Engineer: The target is the cyclin-dependent kinases regulatory subunit from Sarcopterygii: MAHKQIYYSDKYCDENYEYRHVMLPRELSKQVPKTHLMTEEEWRRLGVQQSLGWVHYMIHEPEPHILLFRRPLPKGQQK

The starting binder is an antibody Fv: VH: QVQLVQSGAEVKKPGASVKVSCKAFGYTFTDYLMHWVRQAPGQGLEWVGWIFPRVNVTNYAQKFQGRVTMTRDTSISTAYMELSRLRSDDTAVYYCARSGLRSRALDIWGQGTMVTVSS VL: DIQMTQSPSSVSASVGDRVTIACRASESVQTFLNWYQQRPGKAPQLLIYAADSLQSGVPSRFSGSGSGTDFTLTINSLQPEDFATYYCQQGFTLRLTFGGGTKLEIK

Here is the predicted structure of the unmutated complex.
């Protein structure tokens, strides 16, 4: 069964973190909290599927359906 | 009103560096990507890179890796592009342009900054 | 990086004509394809975003279509102010790429 696609950006990095943004379909975006950062349980409930360690680190005010994630870089890749 | 205002034209010698500024007005500077795009005389558009001002993360076209540095000062809503070891073929108009994260459509452009590299 | 190929590189047309410009991506960009108009001596301006969405303030004679790898920009009923160079640009990947441009000359 095909669903409306959740878009997962390529990763981008600074010295200590890797980042990704995830775009929800319009239908799901209505369920995104406007006032708090989501827990892992909350964003997995929206259907976001990604490995462990990703943190919803800020609310993207102009397009709240775009979720901003980061996690620490793996040991050995940190600067 | 939303706009981007760039610094004035520059004339440089080969081997020098140039730093172009782009001040944002009328929107939350840290919520959007800031891109730099150049255009040599009579040529097409060439993407140089972007900075995400919120987190100070950059992404550069491979051609410019090692020669370009993009920075910003969030307190004055200003982005900067510095290009080093200039060559004559770096002569171009350099634009800053804003995008959201979704489609990365460049919806607001600065007026352009002419950088001329000549001996 | 995703290569963007525009065709034709230039076209001459008369006022009132319908003009179509093509853009092909070397791999799928889904609908993350944008179109720009650049008049001589001016900065580019966004015309179409997300393949087929008209930017605010752009005349309705402009339209975009396509998805995946093949995209078109159409100008219906060409006007004298439409002479310019047109660029496509993919925004699917983090490194943006532009097409080579299509110069439209009005007879």
């Amino acid at each position: 069964m095909a669903h409306k696609q959740i878009y997962y950006s390529d990763k981008y990095c600074d010295e200590n973190y890797e980042y990704r943004h995830v775009m929800l379909p319009r239908e799901l975006s209505k369920q995104v909290p406007k006032t708090h950062l989501m827990t892992e349980e909350e964003w997995r409930r929206l259907g976001v599927q990604q490995s462990l360690g990703w943190v919803h680190y800020m609310i993207h005010e102009p397009e709240p359906h775009i979720l901003l994630f980061r996690r620490p870089l793996p040991k050995g890749q940190q600067k | 009103q939303v706009q981007l205002v760039q610094s004035g034209a520059e004339v440089k010698k080969p081997g020098a560096s140039v730093k172009v500024s782009c001040k944002a007005f009328g929107y939350t500077f840290t919520d959007y990507l800031m891109h730099w795009v150049r255009q040599a005389p009579g040529q097409g558009l060439e993407w140089v890179g972007w900075i995400f001002p919120r987190v100070n993360v950059t992404n550069y076209a491979q051609k410019f890796q090692g020669r370009v540095t993009m920075t910003r000062d969030t307190s004055i809503s200003t982005a900067y592009m510095e290009l080093s070891r200039l060559r004559s073929d770096d002569t171009a108009v350099y634009y800053c342009a804003r995008s959201g994260l979704r489609s990365r459509a460049l919806d607001i452009w600065g007026q352009g900054t002419m950088v001329t590299v000549s001996s | 990086d995703i290569q963007m190929t525009q065709s034709p590189s230039s076209v001459s047309a008369s006022v009132g004509d319908r003009v179509t410009i093509a853009c092909r991506a070397s791999e799928s960009v889904q609908t993350f394809l944008n179109w720009y108009q650049q008049r001589p001596g001016k900065a580019p301006q966004l015309l179409i975003y997300a393949a087929d969405s008209l930017q605010s303030g752009v005349p309705s004679r402009f339209s975009g279509s396509g998805s995946g790898t093949d995209f078109t920009l159409t100008i219906n009923s060409l006007q004298p102010e439409d002479f310019a160079t047109y660029y496509c640009q993919q925004g699917f990947t983090l490194r943006l790429t532009f097409g080579g441009g299509t110069k439209l000359e009005i007879k």

Where does it sit?

Analyst: On a patch formed by target strand residues Y19, H21, M23, I66 and L68, with loop residues including Y7, D10, Y12, D14, Y57, M58, P62, E63 and H65. Numbering is sequential along each chain, including the antibody's. All structures and outcomes here are computed, and none is confirmed by experiment.

Engineer: What does light-chain F32D do in CDR-L1?

Analyst: It ranks far worse than the start. The phenylalanine lies against target Y7 and M23, and with aspartate there is no reliable placement of the antibody. A short, charged side chain probably suits those aromatic and sulfur-bearing neighbours poorly.

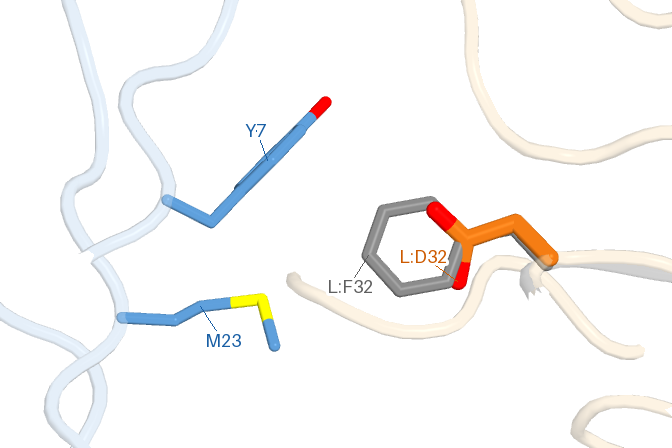
Light-chain F32D laid onto the earlier design's pose, with the old side chain gray, the new one orange, and target Y7 and M23 blue. Only one of the repeated predictions is pictured each time, with dashes for its possible hydrogen bonds; only those that persist from model to model count as bonds in the text.

Engineer: And heavy-chain V57Y, in CDR-H2?

Analyst: It comes out far behind in the prediction. Valine nestles among target Y12, C13, D14 and Y19, while the tyrosine variant has no dependable pose. The ring may be too large for that space.

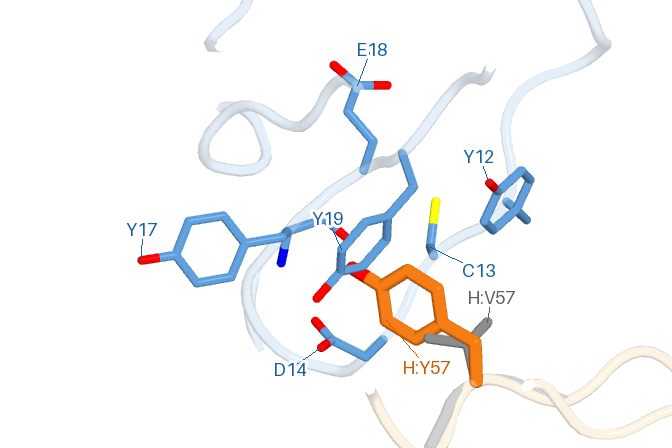
Heavy-chain V57Y laid onto the earlier design's pose, with target Y12, C13, D14 and Y19 among the residues drawn.

Engineer: How about heavy-chain F52V, in the same loop?

Analyst: That is predicted to be severely damaging. The phenylalanine reaches target L68, and with valine the docking becomes uncertain. The ring plausibly fills hydrophobic space or supports the loop in a way valine cannot.

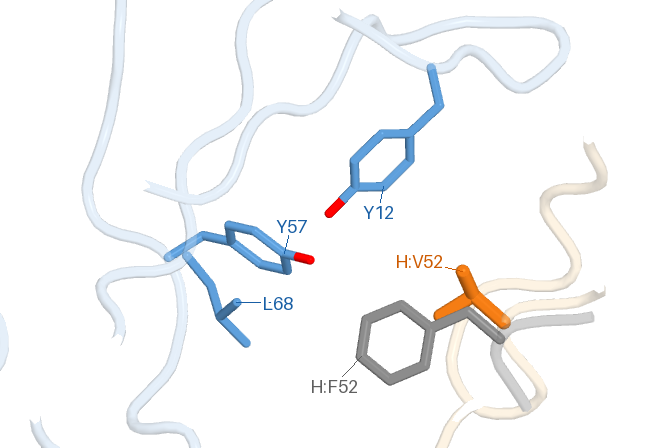
Heavy-chain F52V with target Y12, Y57 and L68.

Engineer: What happens with heavy-chain R104N, in CDR-H3?

Analyst: It ranks better and becomes the best design so far. Arginine hydrogen-bonds to target Y7 and H21, whereas asparagine makes no lasting contact. However, heavy-chain R102 gains a backbone hydrogen bond to target E63. The smaller residue may let the loop settle more favorably, outweighing the lost bonds.

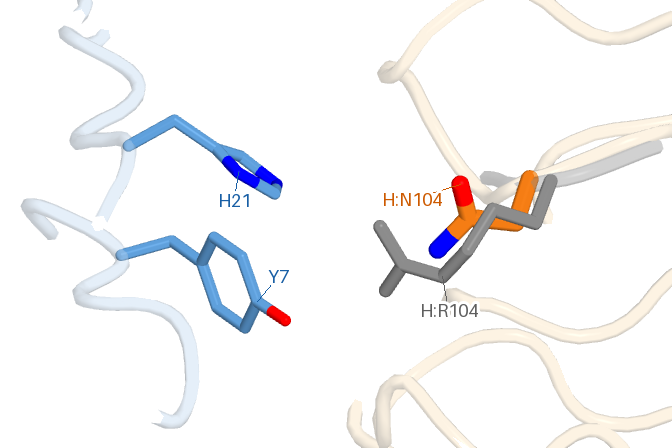
Heavy-chain R104N with target Y7 and H21.

Engineer: On that design, what about heavy-chain W50M in CDR-H2?

Analyst: It is expected to be a weaker binder. Tryptophan rests against target Y12, and methionine keeps no regular contact. Other contacts disappear too: heavy-chain F52 with target L68, heavy-chain R102 with target E63, and light-chain L94 with target D10. That spread suggests the broad, rigid ring helps seat the whole antibody.

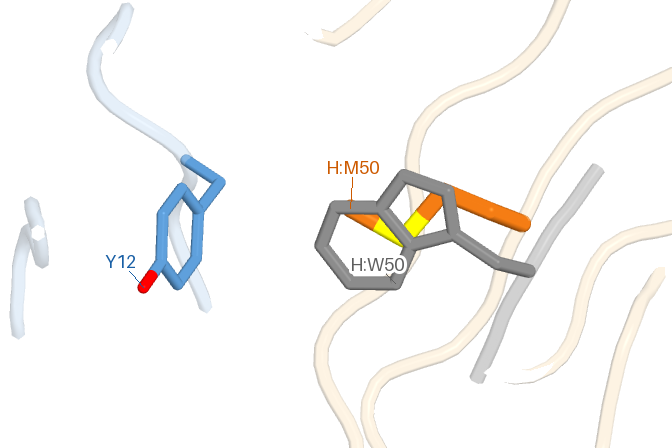
Heavy-chain W50M beside target Y12.

Engineer: How does light-chain F92Y fare in CDR-L3?

Analyst: It is predicted to be tolerated, ranking about level, and is not carried forward. Either residue leans on target Y7 and forms a backbone hydrogen bond with it. The added hydroxyl appears to contribute little.

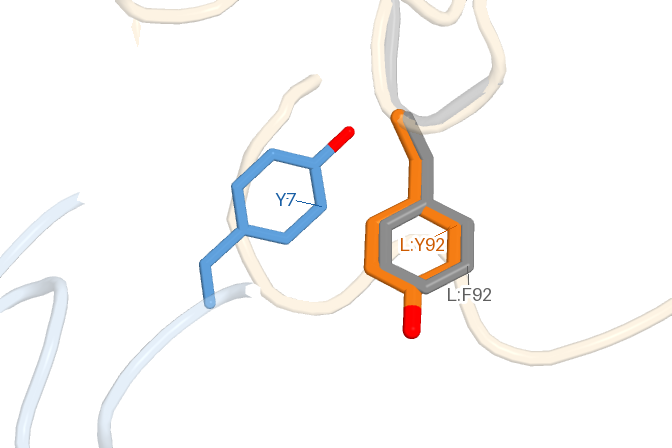
Light-chain F92Y beside target Y7.

Engineer: This round is heavy-chain V55I, in CDR-H2.

Analyst: It comes out ahead in the prediction and joins heavy-chain R104N in the best design so far. Valine only grazes target D14, Y19 and Y57, while isoleucine sits properly against Y19. Its extra carbon probably closes a small gap beside the ring, although heavy-chain V57 loses contact with target D14 in this model.

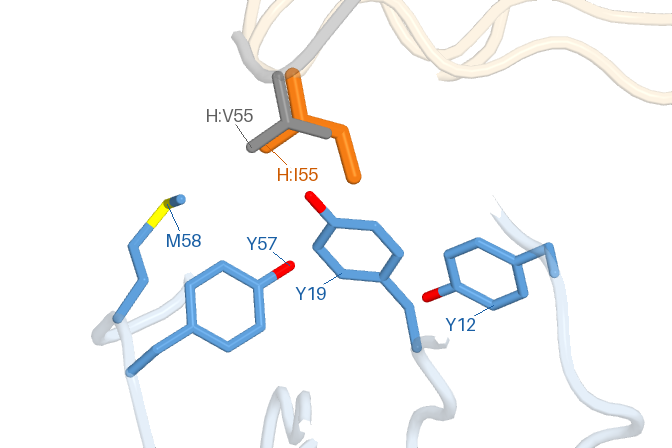
Heavy-chain V55I with target Y12, Y19, Y57 and M58.

Engineer: What about light-chain G91V, in CDR-L3?

Analyst: It ranks far worse. Glycine has no consistent target contact, and the valine variant cannot be placed with confidence, so contacts do not explain the result. The loop may need glycine's backbone freedom, or may lack room for a branched side chain.

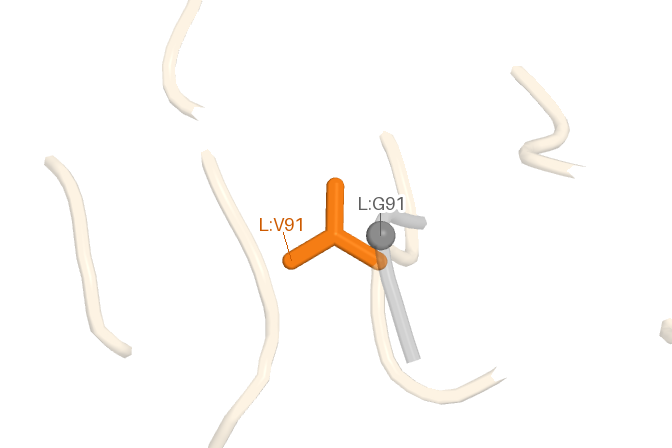
Light-chain G91V, with no target residue near enough to draw.

Engineer: And heavy-chain V57I?

Analyst: It comes out behind in the prediction. Valine contacts target Y12 and Y19, and isoleucine keeps those while adding target D14. The contacts offer no clear cause, though the extra bulk could crowd an already snug position.

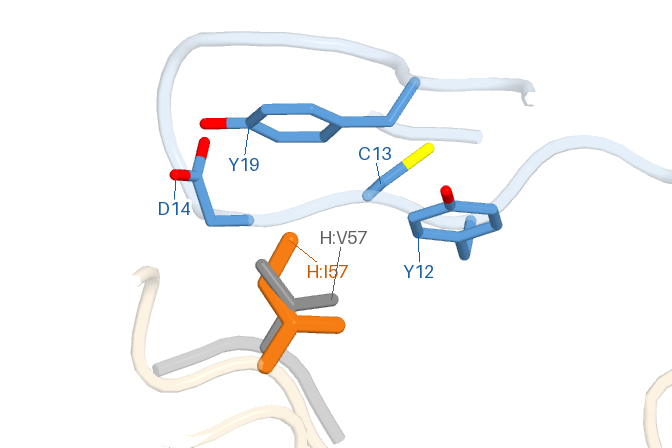
Heavy-chain V57I with target Y12, C13, D14 and Y19.

Engineer: What does light-chain F32D do now that heavy-chain R104N+V55I is in place?

Analyst: It is again predicted to be severely damaging. The ring that covers target Y7 and M23 is gone, and no trustworthy pose emerges. The heavy-chain gains apparently cannot compensate for aspartate at this patch.

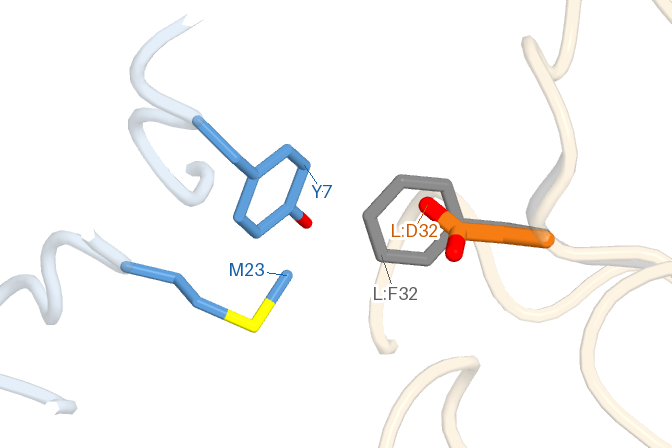
Light-chain F32D laid onto the earlier design's pose, beside target Y7 and M23.

Engineer: How does heavy-chain R54F do, in CDR-H2?

Analyst: It ranks worse. Both side chains lie against target M58, so the contacts leave the difference unexplained. Arginine may fit because its flexible stem can follow the methionine while its charged tip stays in water.

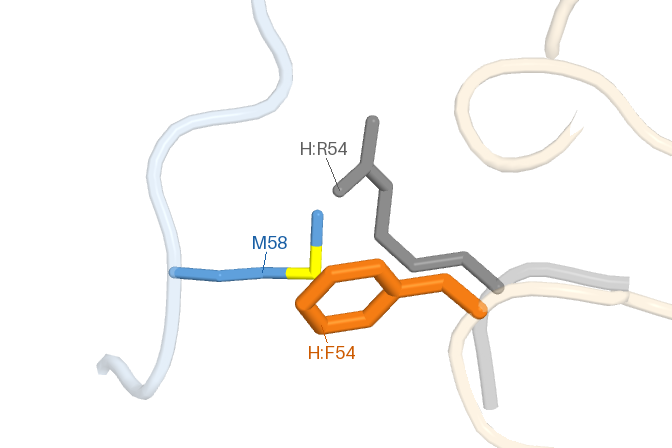
Heavy-chain R54F beside target M58.

Engineer: What about heavy-chain R102S, in CDR-H3?

Analyst: It is expected to be a stronger binder, and the mutation is added to the best design so far. Arginine lies along target M23 and has a backbone hydrogen bond to target E63. Serine gives up the methionine contact, keeps the backbone bond, and adds hydrogen bonds to target E63 and H65. Its short hydroxyl seems well placed for this polar loop.

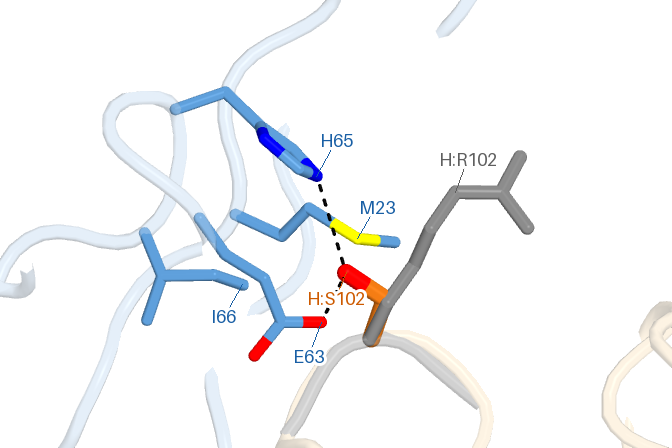
Heavy-chain R102S with target M23, E63, H65 and I66.

Engineer: And light-chain F32N on that background?

Analyst: It is predicted to be damaging. Asparagine does not maintain the ring's contacts with target Y7 and M23, and heavy-chain S102 loses its hydrogen bond to target H65. Since a neutral replacement also falls behind, charge is probably only part of aspartate's problem, and the ring itself seems to matter.

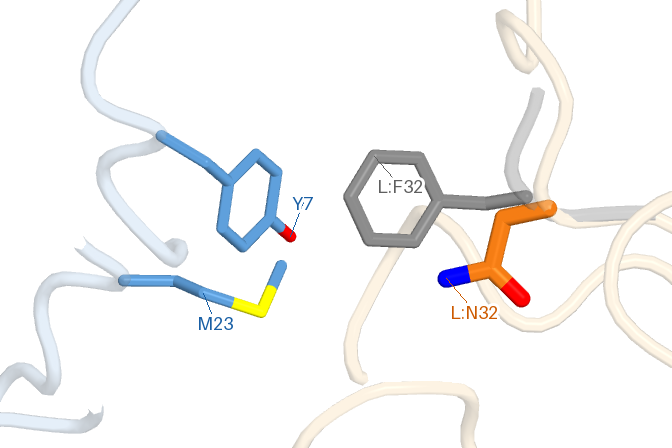
Light-chain F32N with target Y7 and M23.

Engineer: This round is light-chain L94V, in CDR-L3.

Analyst: It ranks about the same, so leucine stays. Both residues touch target D10 and Y12, which suggests that a somewhat shorter aliphatic side chain is enough here.

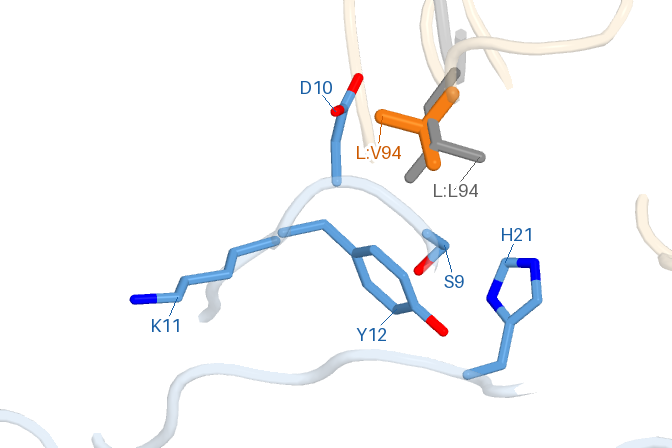
Light-chain L94V with target S9, D10, K11, Y12 and H21.

Engineer: How does light-chain G91I fare?

Analyst: It comes out far behind in the prediction. Glycine just brushes target Y7 in this design, and isoleucine leaves the antibody without a credible placement. As with valine, the likely trouble is loop shape or crowding, since there is so little direct contact to lose.

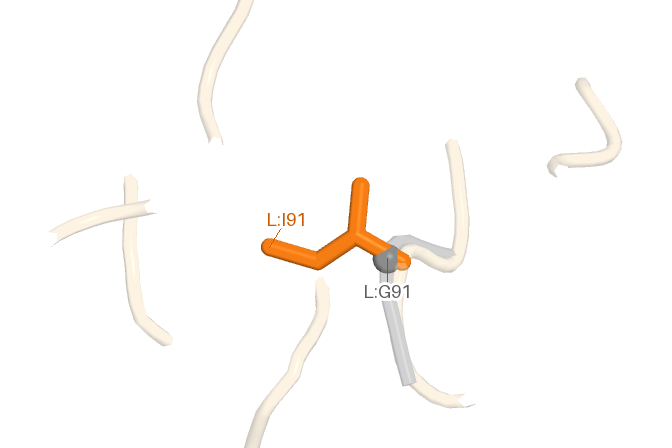
Light-chain G91I laid onto the earlier design's pose, with no target residue near enough to draw.

Engineer: What happens with heavy-chain V57H?

Analyst: It ranks far worse. Valine here touches target Y12, D14 and Y19. Histidine keeps Y12 but trades the others for contact with target C13, including a hydrogen bond to its backbone. Meanwhile heavy-chain S102 gains contact with target I66 and loses its bond to target H65. The new bond apparently cannot repay the disturbed fit, and every larger residue tried at this position trails valine.

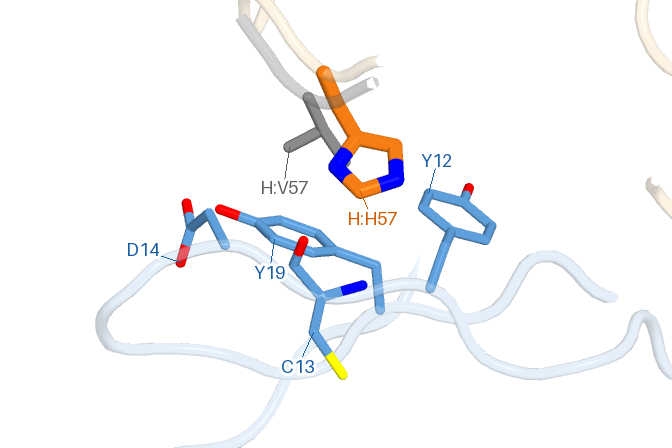
Heavy-chain V57H with target Y12, C13, D14 and Y19.

Engineer: And heavy-chain S102I?

Analyst: It is expected to be a much weaker binder. Isoleucine retains the backbone bond to target E63 and presses against target M23, E63, H65 and I66, but serine's side-chain hydrogen bonds are lost. Together with the arginine result, this suggests that a small polar group is worth more here than broader packing.

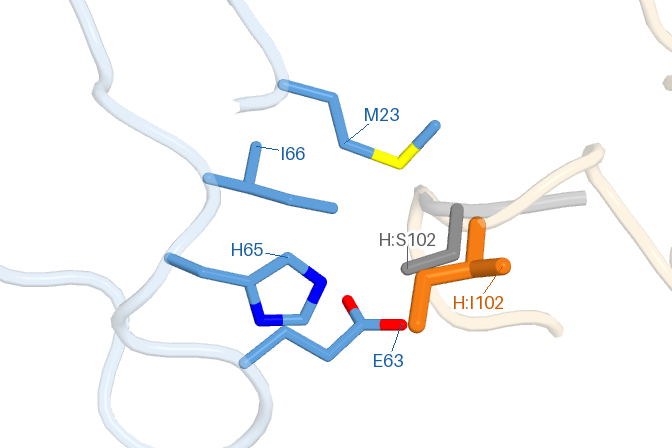
Heavy-chain S102I with target M23, E63, H65 and I66.

Engineer: Which design ranks best overall?

Analyst: Heavy-chain V55I+R102S+R104N, with the light chain unchanged. It ranks far better than the start, and its interface is predicted with confidence. Its sequence is: VH: QVQLVQSGAEVKKPGASVKVSCKAFGYTFTDYLMHWVRQAPGQGLEWVGWIFPRINVTNYAQKFQGRVTMTRDTSISTAYMELSRLRSDDTAVYYCARSGLSSNALDIWGQGTMVTVSS VL: DIQMTQSPSSVSASVGDRVTIACRASESVQTFLNWYQQRPGKAPQLLIYAADSLQSGVPSRFSGSGSGTDFTLTINSLQPEDFATYYCQQGFTLRLTFGGGTKLEIK

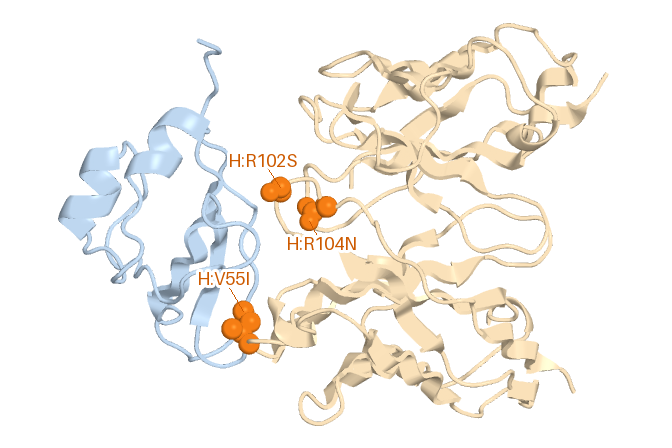
The whole final complex, with the target pale blue, the binder pale orange, and side chains that differ from the start as orange spheres.

Engineer: So what does this target want from a binder?

Analyst: The predictions favor aromatic rings against its tyrosines: light-chain F32 on target Y7 and M23, heavy-chain W50 on target Y12, and phenylalanine or tyrosine at light-chain 92 on target Y7. Around target Y19 they favor closely sized aliphatic residues, isoleucine at heavy-chain 55 and valine at heavy-chain 57, while light-chain 94 accepts leucine or valine.

In CDR-H3 they favor serine at heavy-chain 102, bonding to target E63 and H65, and asparagine over arginine at heavy-chain 104. Heavy-chain L101 contacts target H21, H60 and I66, and heavy-chain D31 and Y32 meet target P62, but no round tests alternatives there.

The predictions argue against short polar residues at light-chain 32, branched replacements for light-chain G91, and extra bulk at heavy-chain 57 or 102. They also disfavor methionine for heavy-chain W50, phenylalanine for heavy-chain R54, and valine for heavy-chain F52, even though that ring is not a steady contact in the final model. Throughout, they favor a side chain whose size and polarity match its surroundings over one that simply touches more of the target.